User: One isoleucine, where a target loop turns into a helix, meets the binder through both its backbone and its side chain. The target is an archaeal S-methyl-5'-thioadenosine phosphorylase.

Target sequence: MNFNNKDIEIGIIGGSGADIDLQDVKDVKIYTPYGAPSDLIKIGKFGNKKVAFLERHGPKHILPPHSINYRANIWAMKELGVKRIFSPCAVGGLTPKTDKGVFVVVDQYIDRTYGRKQTFYDGGEVCHISQADPFCPEINDLFYKTGVDIGLNIIKGGTYICVNGPRFSTRAESRMFAQWGGDIIGMTVFPEVVLAAEMNMCYSSIATVTDLDCWASECPNCGIVMYGDKCSKCEGPIKPMVVSIEEVIETMNQNTDNLRKLIENVIPKIPSELGCQCSHRKDGAIF

Starting minibinder: RKRKKKIISLQQAGRLARALADWFEWQLSQARRMIRRRGDEDSEEGKEKLEKVKEELYEEMLRYVDRENDDDDDDDDDDDDD

Modelled complex:
Amino acid sequence: MNFNNKDIEIGIIGGSGADIDLQDVKDVKIYTPYGAPSDLIKIGKFGNKKVAFLERHGPKHILPPHSINYRANIWAMKELGVKRIFSPCAVGGLTPKTDKGVFVVVDQYIDRTYGRKQTFYDGGEVCHISQADPFCPEINDLFYKTGVDIGLNIIKGGTYICVNGPRFSTRAESRMFAQWGGDIIGMTVFPEVVLAAEMNMCYSSIATVTDLDCWASECPNCGIVMYGDKCSKCEGPIKPMVVSIEEVIETMNQNTDNLRKLIENVIPKIPSELGCQCSHRKDGAIF
Amino acid sequence: RKRKKKIISLQQAGRLARALADWFEWQLSQARRMIRRRGDEDSEEGKEKLEKVKEELYEEMLRYVDRENDDDDDDDDDDDDD
Repeated sequence: MNFNNKDIEIGIIGGSGADIDLQDVKDVKIYTPYGAPSDLIKIGKFGNKKVAFLERHGPKHILPPHSINYRANIWAMKELGVKRIFSPCAVGGLTPKTDKGVFVVVDQYIDRTYGRKQTFYDGGEVCHISQADPFCPEINDLFYKTGVDIGLNIIKGGTYICVNGPRFSTRAESRMFAQWGGDIIGMTVFPEVVLAAEMNMCYSSIATVTDLDCWASECPNCGIVMYGDKCSKCEGPIKPMVVSIEEVIETMNQNTDNLRKLIENVIPKIPSELGCQCSHRKDGAIF
Repeated sequence: RKRKKKIISLQQAGRLARALADWFEWQLSQARRMIRRRGDEDSEEGKEKLEKVKEELYEEMLRYVDRENDDDDDDDDDDDDD
């Protein structure tokens, strides 16, 4: 079995909702110097493109975010020849505009994780990789334009607060993240994004909002407001927001279906050559 | 016809939607993939199969929420209210 297939162009590291209808799927086991990836990698076809798919959280989704072997996952994609990573993820919203059902094309992150291995360069060589603009702008534009064309509620750009997990944030932490200018919160974009950069791969993260994070309260007069003793707009009483299980299931079902459609519509549009600088991110960075 | 709505907190919703999201969406995606491969996606039979999977997932989520409350004996609700 040949594991180095030059025509595998696209890698998808799936969290929530990566329901791509690949044809002729083969499961491939990849060994890495960093240990085992989260799962066997599925290699299949979508139209005339070969796609590698990896379940980020492993079989039956049992790997918590802080235990994922991100270095093995990204290394394995690079070994397969992948040039472009799509990284869908479920997130909480940190603003009223990033409410359930909204899609965000991520363009910044703030790392609040602890102890995660975030580099392939552990000694001998040092890589000072630039992270001012961590995501691929051309793939991001393509996801955004395609999302608009197929009728999604999609936002171009947003700051992903990446917490270590597995616990959820306190109300104080959630409020702090919102006040920092975070738009969405999740547990998995870091260190995937920086590791992809160290491998000169394009990386694009499409976040699907499933719920508001616990900064949010409800004011009967003003709608969604920041958690506190009283409404910051009208000073009236506020209450914790609640949802039904039915609403959670419907949001996840809609997000899953919409994410599948978005990714499947983007795959045929990926050109063989992108004009971005992602393949040059290491230039001048290694000492 | 219509099951009793189970109202949950944002943190409970976050657990279901983000912490269990990959497991839940993996289950749902397997069902959809099977339906699509048979060409049933838009048929009444395919829609019924998908709704049955959604109902099974609802019941699993409800068991998860009820198990959480039973383990805590409602002491966490008192502590959170204080």

How do they fit together?

Advisor: All structures and binding changes here are computed predictions, not measurements. That isoleucine, target Ile245, lies against the binder's opening loop and second helix. The binder's first helix runs past target Phe168, Asp211 and His61 toward the acidic pair Asp19 and Asp21. Each trial mutates the incumbent, the best design so far.

User: What does A21G/L28P do?

Advisor: It ranks better and becomes the incumbent. Binder Gly21 keeps only a light touch on target Met252, and Pro28 gives up leucine's packing on target Asn253. Elsewhere, binder Arg37 gains a salt bridge to target Asp21. The contacts at the mutated positions don't explain the improvement.

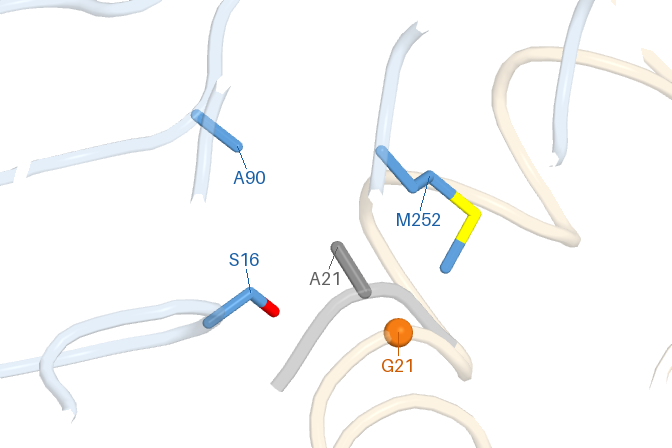
A21G is shown with the old side chain in gray, the new in orange, and target Ser16, Ala90 and Met252 in blue. The close-ups each come from a single predicted structure, whose polar contacts are dashed; only those that persist from model to model count as bonds in the text.

User: And S9T/D22P?

Advisor: Predicted affinity is about the same, so the incumbent stays. Binder position 9 grazes target Val243 either way. Binder Pro22 packs against target Ser16 and His61 without aspartate's hydrogen bonds, a loss perhaps offset by removing a negative charge near target Glu55.

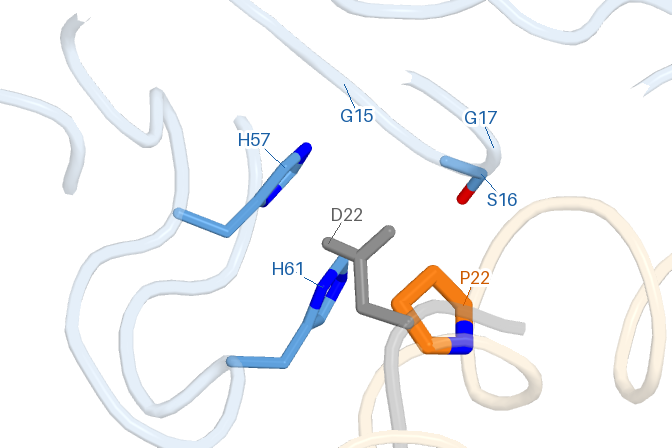
D22P is shown with target Gly15, Ser16 and His61.

User: What about S9E/M61T?

Advisor: It ranks far worse, and no reliable pose emerges. In the incumbent, binder Met61 covers target Ile245, Ile249 and Met252. Threonine is shorter, more polar and less suited to a helix, so it may leave that patch uncovered, though S9E could also contribute.

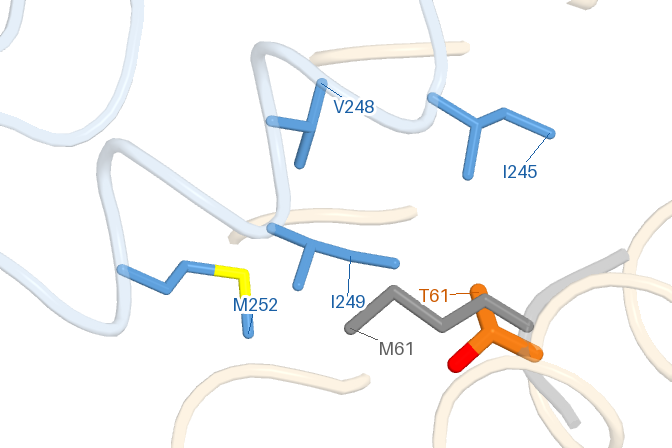
M61T is shown with target Ile245, Val248, Ile249 and Met252.

User: How does K5E/F24E/S29G fare?

Advisor: Predicted affinity holds roughly level, and the mutations are dropped. Binder Glu5 rests on target Ser244 but approaches the like-charged Glu247. Binder positions 24 and 29 make little contact before or after, which may explain their tolerance here.

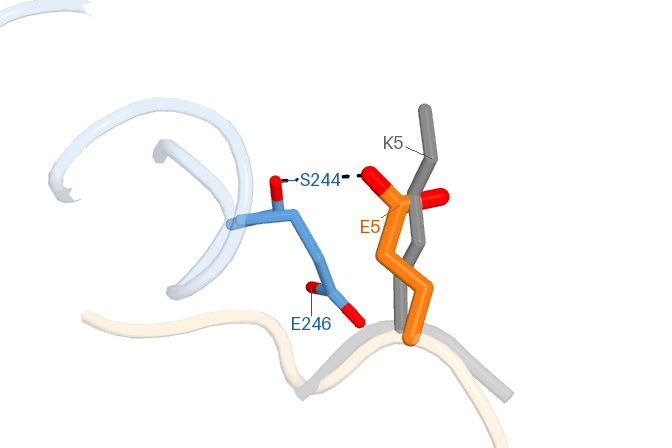
K5E is shown with target Ser244 and Glu246.

User: And I8W/G14D/K54S?

Advisor: Predicted affinity falls sharply, with no dependable placement of the binder. In the incumbent, binder Ile8 pairs its backbone with target Val243, and binder Gly14 lies near target Asp211. Tryptophan might crowd that pairing and aspartate might repel its acidic neighbor, but neither effect is separable from K54S.

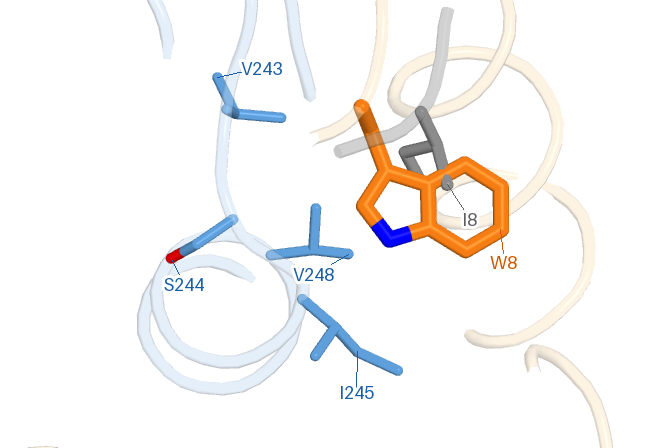
I8W is shown with target Val243, Ser244, Ile245 and Val248.

User: What happens with K6E/E25G?

Advisor: The pair is predicted to weaken binding. Binder Glu6 retains the backbone hydrogen bond to target Ile245, while binder Gly25 loses glutamate's packing on target Met252. Glycine may also loosen the helix, although the charge reversal could share the blame.

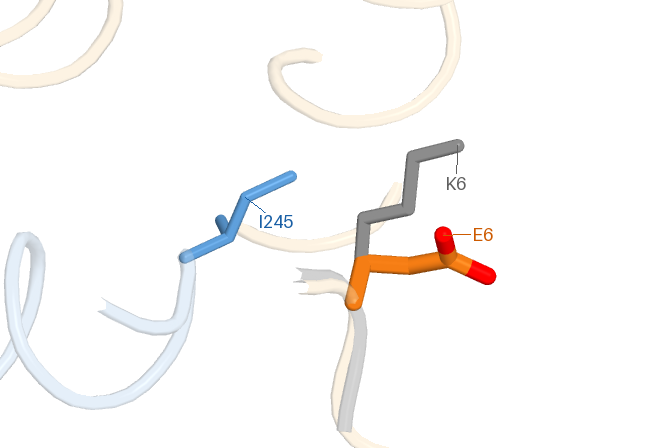
K6E is shown with target Ile245.

User: And Q11L/A19M?

Advisor: This ranks far worse and yields no trustworthy pose. The incumbent's Gln11 packs against target Phe168 and Cys214 and hydrogen-bonds to the target's Ser169 backbone. Leucine's side chain cannot make that bond, a plausible cost, as is methionine's added bulk near target His61.

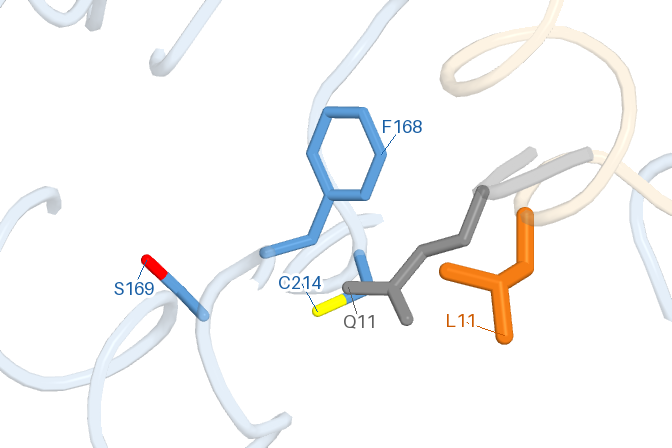
Q11L is shown with target Phe168, Ser169 and Cys214.

User: What does A17R/P28Y/S29N do?

Advisor: Predicted affinity rises, making this the incumbent. Binder Arg17 keeps alanine's packing on target Thr210 and Met252, adding a hydrogen bond to the former's backbone and a salt bridge to target Asp211. Where proline had no stable contact, binder Tyr28 hydrogen-bonds to target Asn253 and lies against Asp257. Binder Asn29 settles onto target Asp19. Longer reach with polar tips plausibly helps, but the pose also shifts, so no one mutation earns the credit.

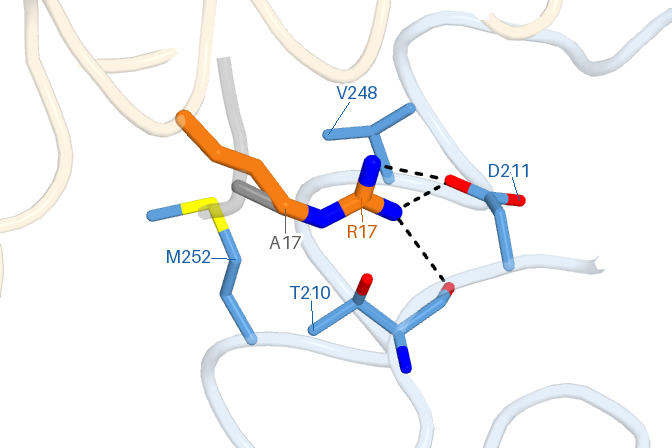
A17R is shown with target Thr210, Asp211, Val248 and Met252.

User: How about D22P/R36K?

Advisor: It is predicted to strengthen binding and is carried forward. Binder Pro22 trades hydrogen bonds to target Ser16 and His61 for packing on the histidine. Binder Lys36 keeps the salt bridge to target Asp21 without arginine's closeness to target Arg260. Less repulsion is a reasonable guess, since S9T/D22P makes little difference, but that trial has another partner mutation and background.

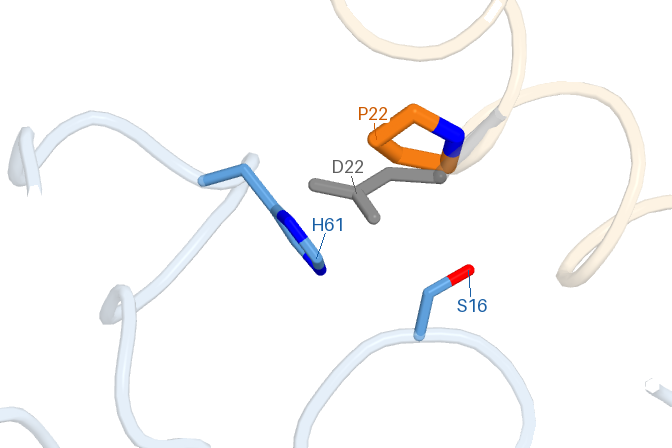
D22P is shown with target Ser16 and His61.

User: And K4F/R15K/E25N?

Advisor: Predicted affinity is far lower. Binder Phe4 gains a backbone hydrogen bond to target Glu246, and binder position 15 still only brushes target Phe168. Binder Asn25 bonds to target Thr256, abandoning glutamate's bonds to target Ser16 and Gly17. Releasing that loop may be the cost, though the mutation isn't isolated.

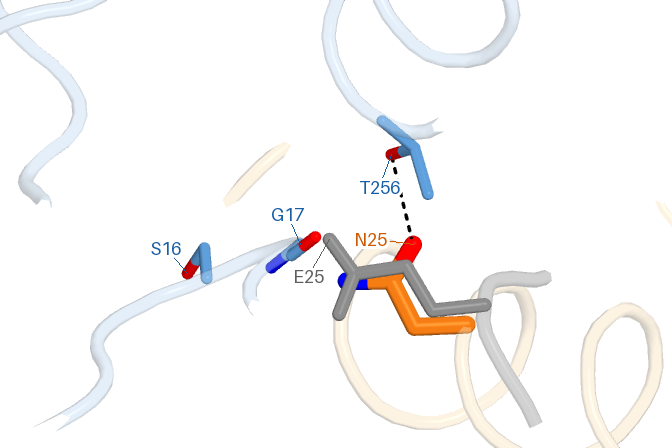
E25N is shown with target Ser16, Gly17 and Thr256.

User: What about I7M/N29R/M61Y?

Advisor: It ranks far worse. Binder Met7 adds contact with target Val243, and binder Arg29 forms a salt bridge to target Asp19. However, binder Tyr61 loses target Ile245 and Val248, keeping only Ile249, and binder Arg17 loses its salt bridge. A rigid ring may fit this hydrophobic patch less well than flexible methionine, whatever is gained elsewhere.

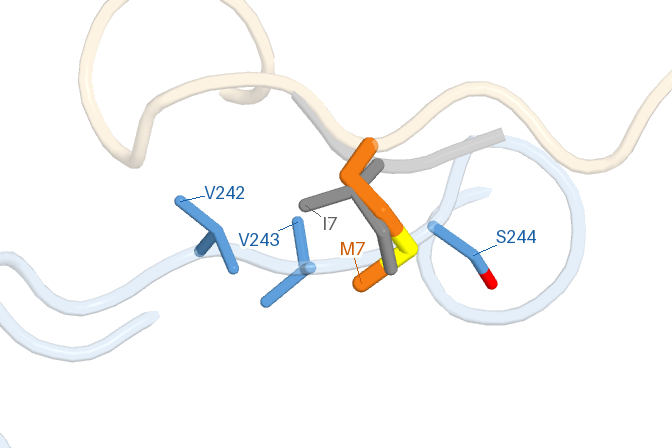
I7M is shown with target Val242, Val243 and Ser244.

User: And L62V alone?

Advisor: Predicted affinity is higher, and this becomes the incumbent. Binder Leu62 packs against target Ile245, whereas valine only skims it. The mutation stands alone and so earns the credit, but the contacts don't reveal why it helps.

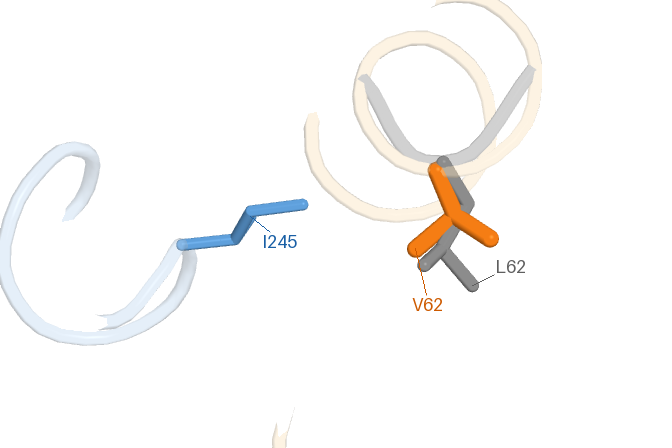
L62V is shown with target Ile245.

User: How does S9T/L57Y/Y58H fare?

Advisor: Predicted affinity falls. Binder position 57 moves from target Ile249 to Met252, while binder His58 keeps tyrosine's partners, target Ile245, Glu246 and Ile249. Binder Thr9 remains peripheral. Poorer coverage of the target isoleucines is one possible reason.

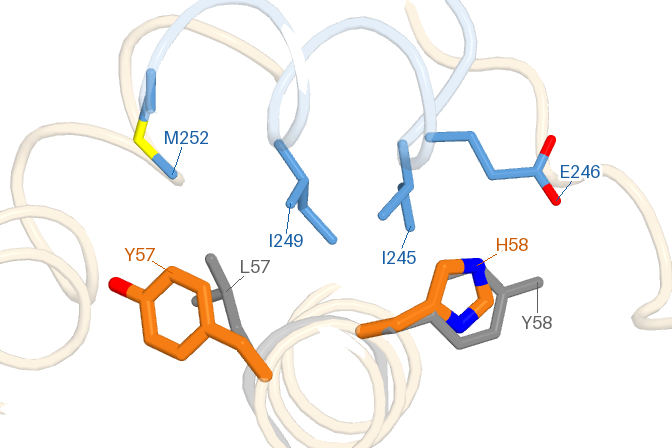
Y58H and L57Y are shown with target Ile245, Glu246, Ile249 and Met252.

User: What does K47E do?

Advisor: It ranks about the same, so the incumbent stands. Neither lysine nor glutamate at this binder position holds a contact with the target, which probably explains why reversing the charge matters so little.

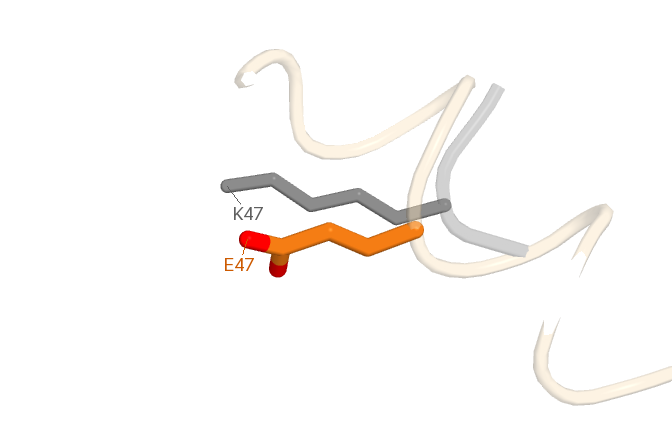
K47E is shown with no target residue close enough to draw.

User: And L16W/R32I?

Advisor: The pair is predicted to weaken binding greatly. Binder Trp16 loses leucine's faint contact with target Ile245. Binder Ile32 still leans on target Arg260 but cannot replace arginine's salt bridge to target Asp21, and binder Lys36 loses its bridge there too. Those charge pairs may matter more than relief from repulsion, though tryptophan's part is unresolved.

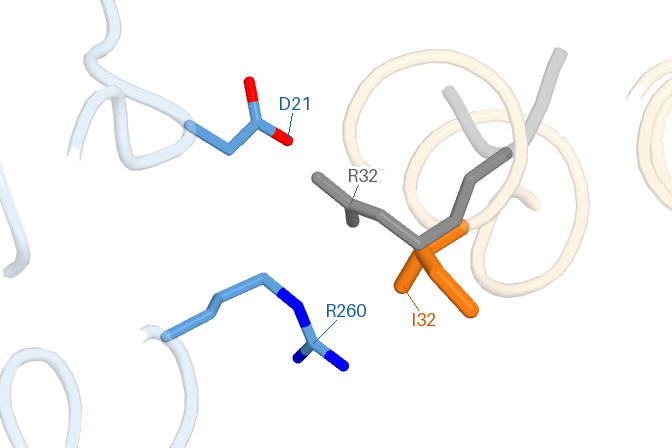
R32I is shown with target Asp21 and Arg260.

User: What about Y28D?

Advisor: Predicted affinity falls steeply. Binder Tyr28 hydrogen-bonds to target Asn253 and Asp257, whereas aspartate hardly reaches target Asn253 and Thr256. Binder Arg32 also loses its bridge to target Asp21. Since an earlier incumbent tolerates proline here, the cost probably includes placing a negative charge near target Asp257 as well as losing contacts.

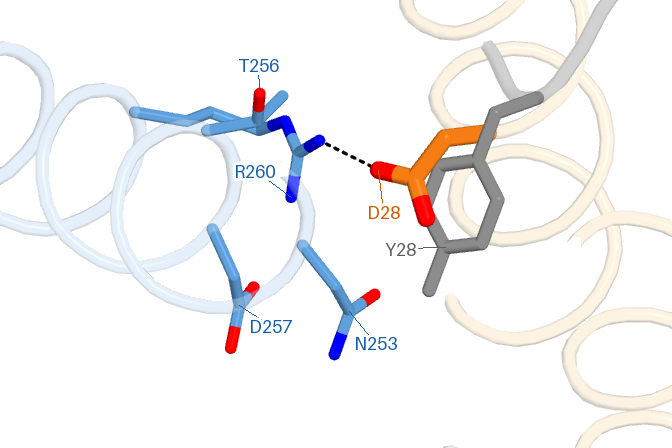
Y28D is shown with target Asn253, Thr256, Asp257 and Arg260.

User: And K6R/Y58D?

Advisor: It ranks worse. Binder Arg6 keeps its backbone bond and adds a salt bridge to target Glu246. Binder Asp58 gains a hydrogen bond to target Asn253 but loses tyrosine's packing on target Ile245 and Glu246. The new polar contacts apparently do not make up for the missing ring.

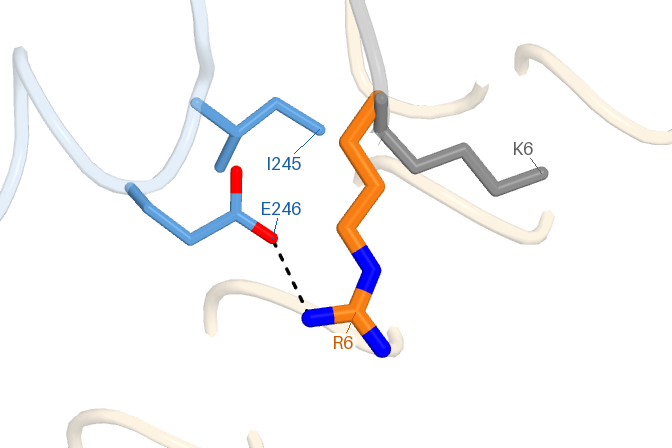
K6R is shown with target Ile245 and Glu246.

User: Which design is best overall?

Advisor: The incumbent from the L62V trial, which ranks far better than the start and differs from it by A17R/A21G/D22P/L28Y/S29N/R36K/L62V.

Its sequence: RKRKKKIISLQQAGRLRRALGPWFEWQYNQARRMIKRRGDEDSEEGKEKLEKVKEELYEEMVRYVDRENDDDDDDDDDDDDD

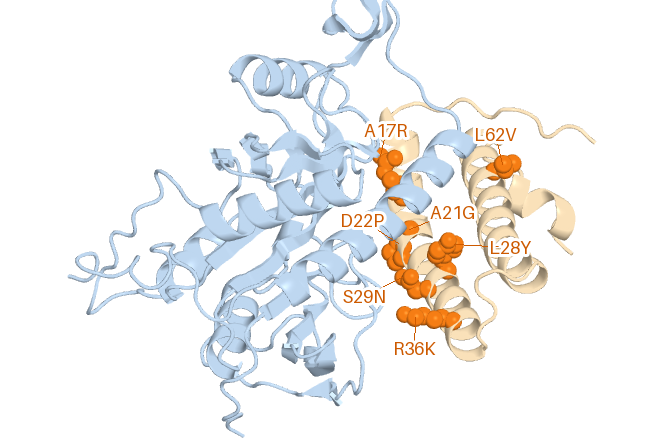
The final complex is shown with the target in pale blue, the binder in pale orange, and side chains that differ from the start as orange spheres.

User: What does this target want from a binder?

Advisor: The predictions favor a hydrophobic anchor supported by polar contacts. Binder Lys6 and Ile8 pair their backbones with target Ile245 and Val243, with binder Ile7 packing alongside. Binder Leu57, Tyr58 and Met61 cover the patch formed by target Ile245, Val248 and Ile249, where a large aromatic seems to suit position 58 and a flexible nonpolar chain position 61.

Along the binder's first helix, they favor Gln11 bonding to target Ser169, Arg17 reaching target Asp211, Glu25 holding target Ser16 and Gly17, and Tyr28 spanning target Asn253 and Asp257. Positive side chains at binder positions 32, 33 and 36 complement target Asp19 and Asp21.

They disfavor aspartate at binder position 28 and prefer valine to leucine at 62, both shown by single mutations. Less certainly, because those mutations come in groups, they argue against a bulky ring at binder position 8, removing the polar groups at 11 or 32, shortening 25 or 58, and putting threonine or tyrosine at 61.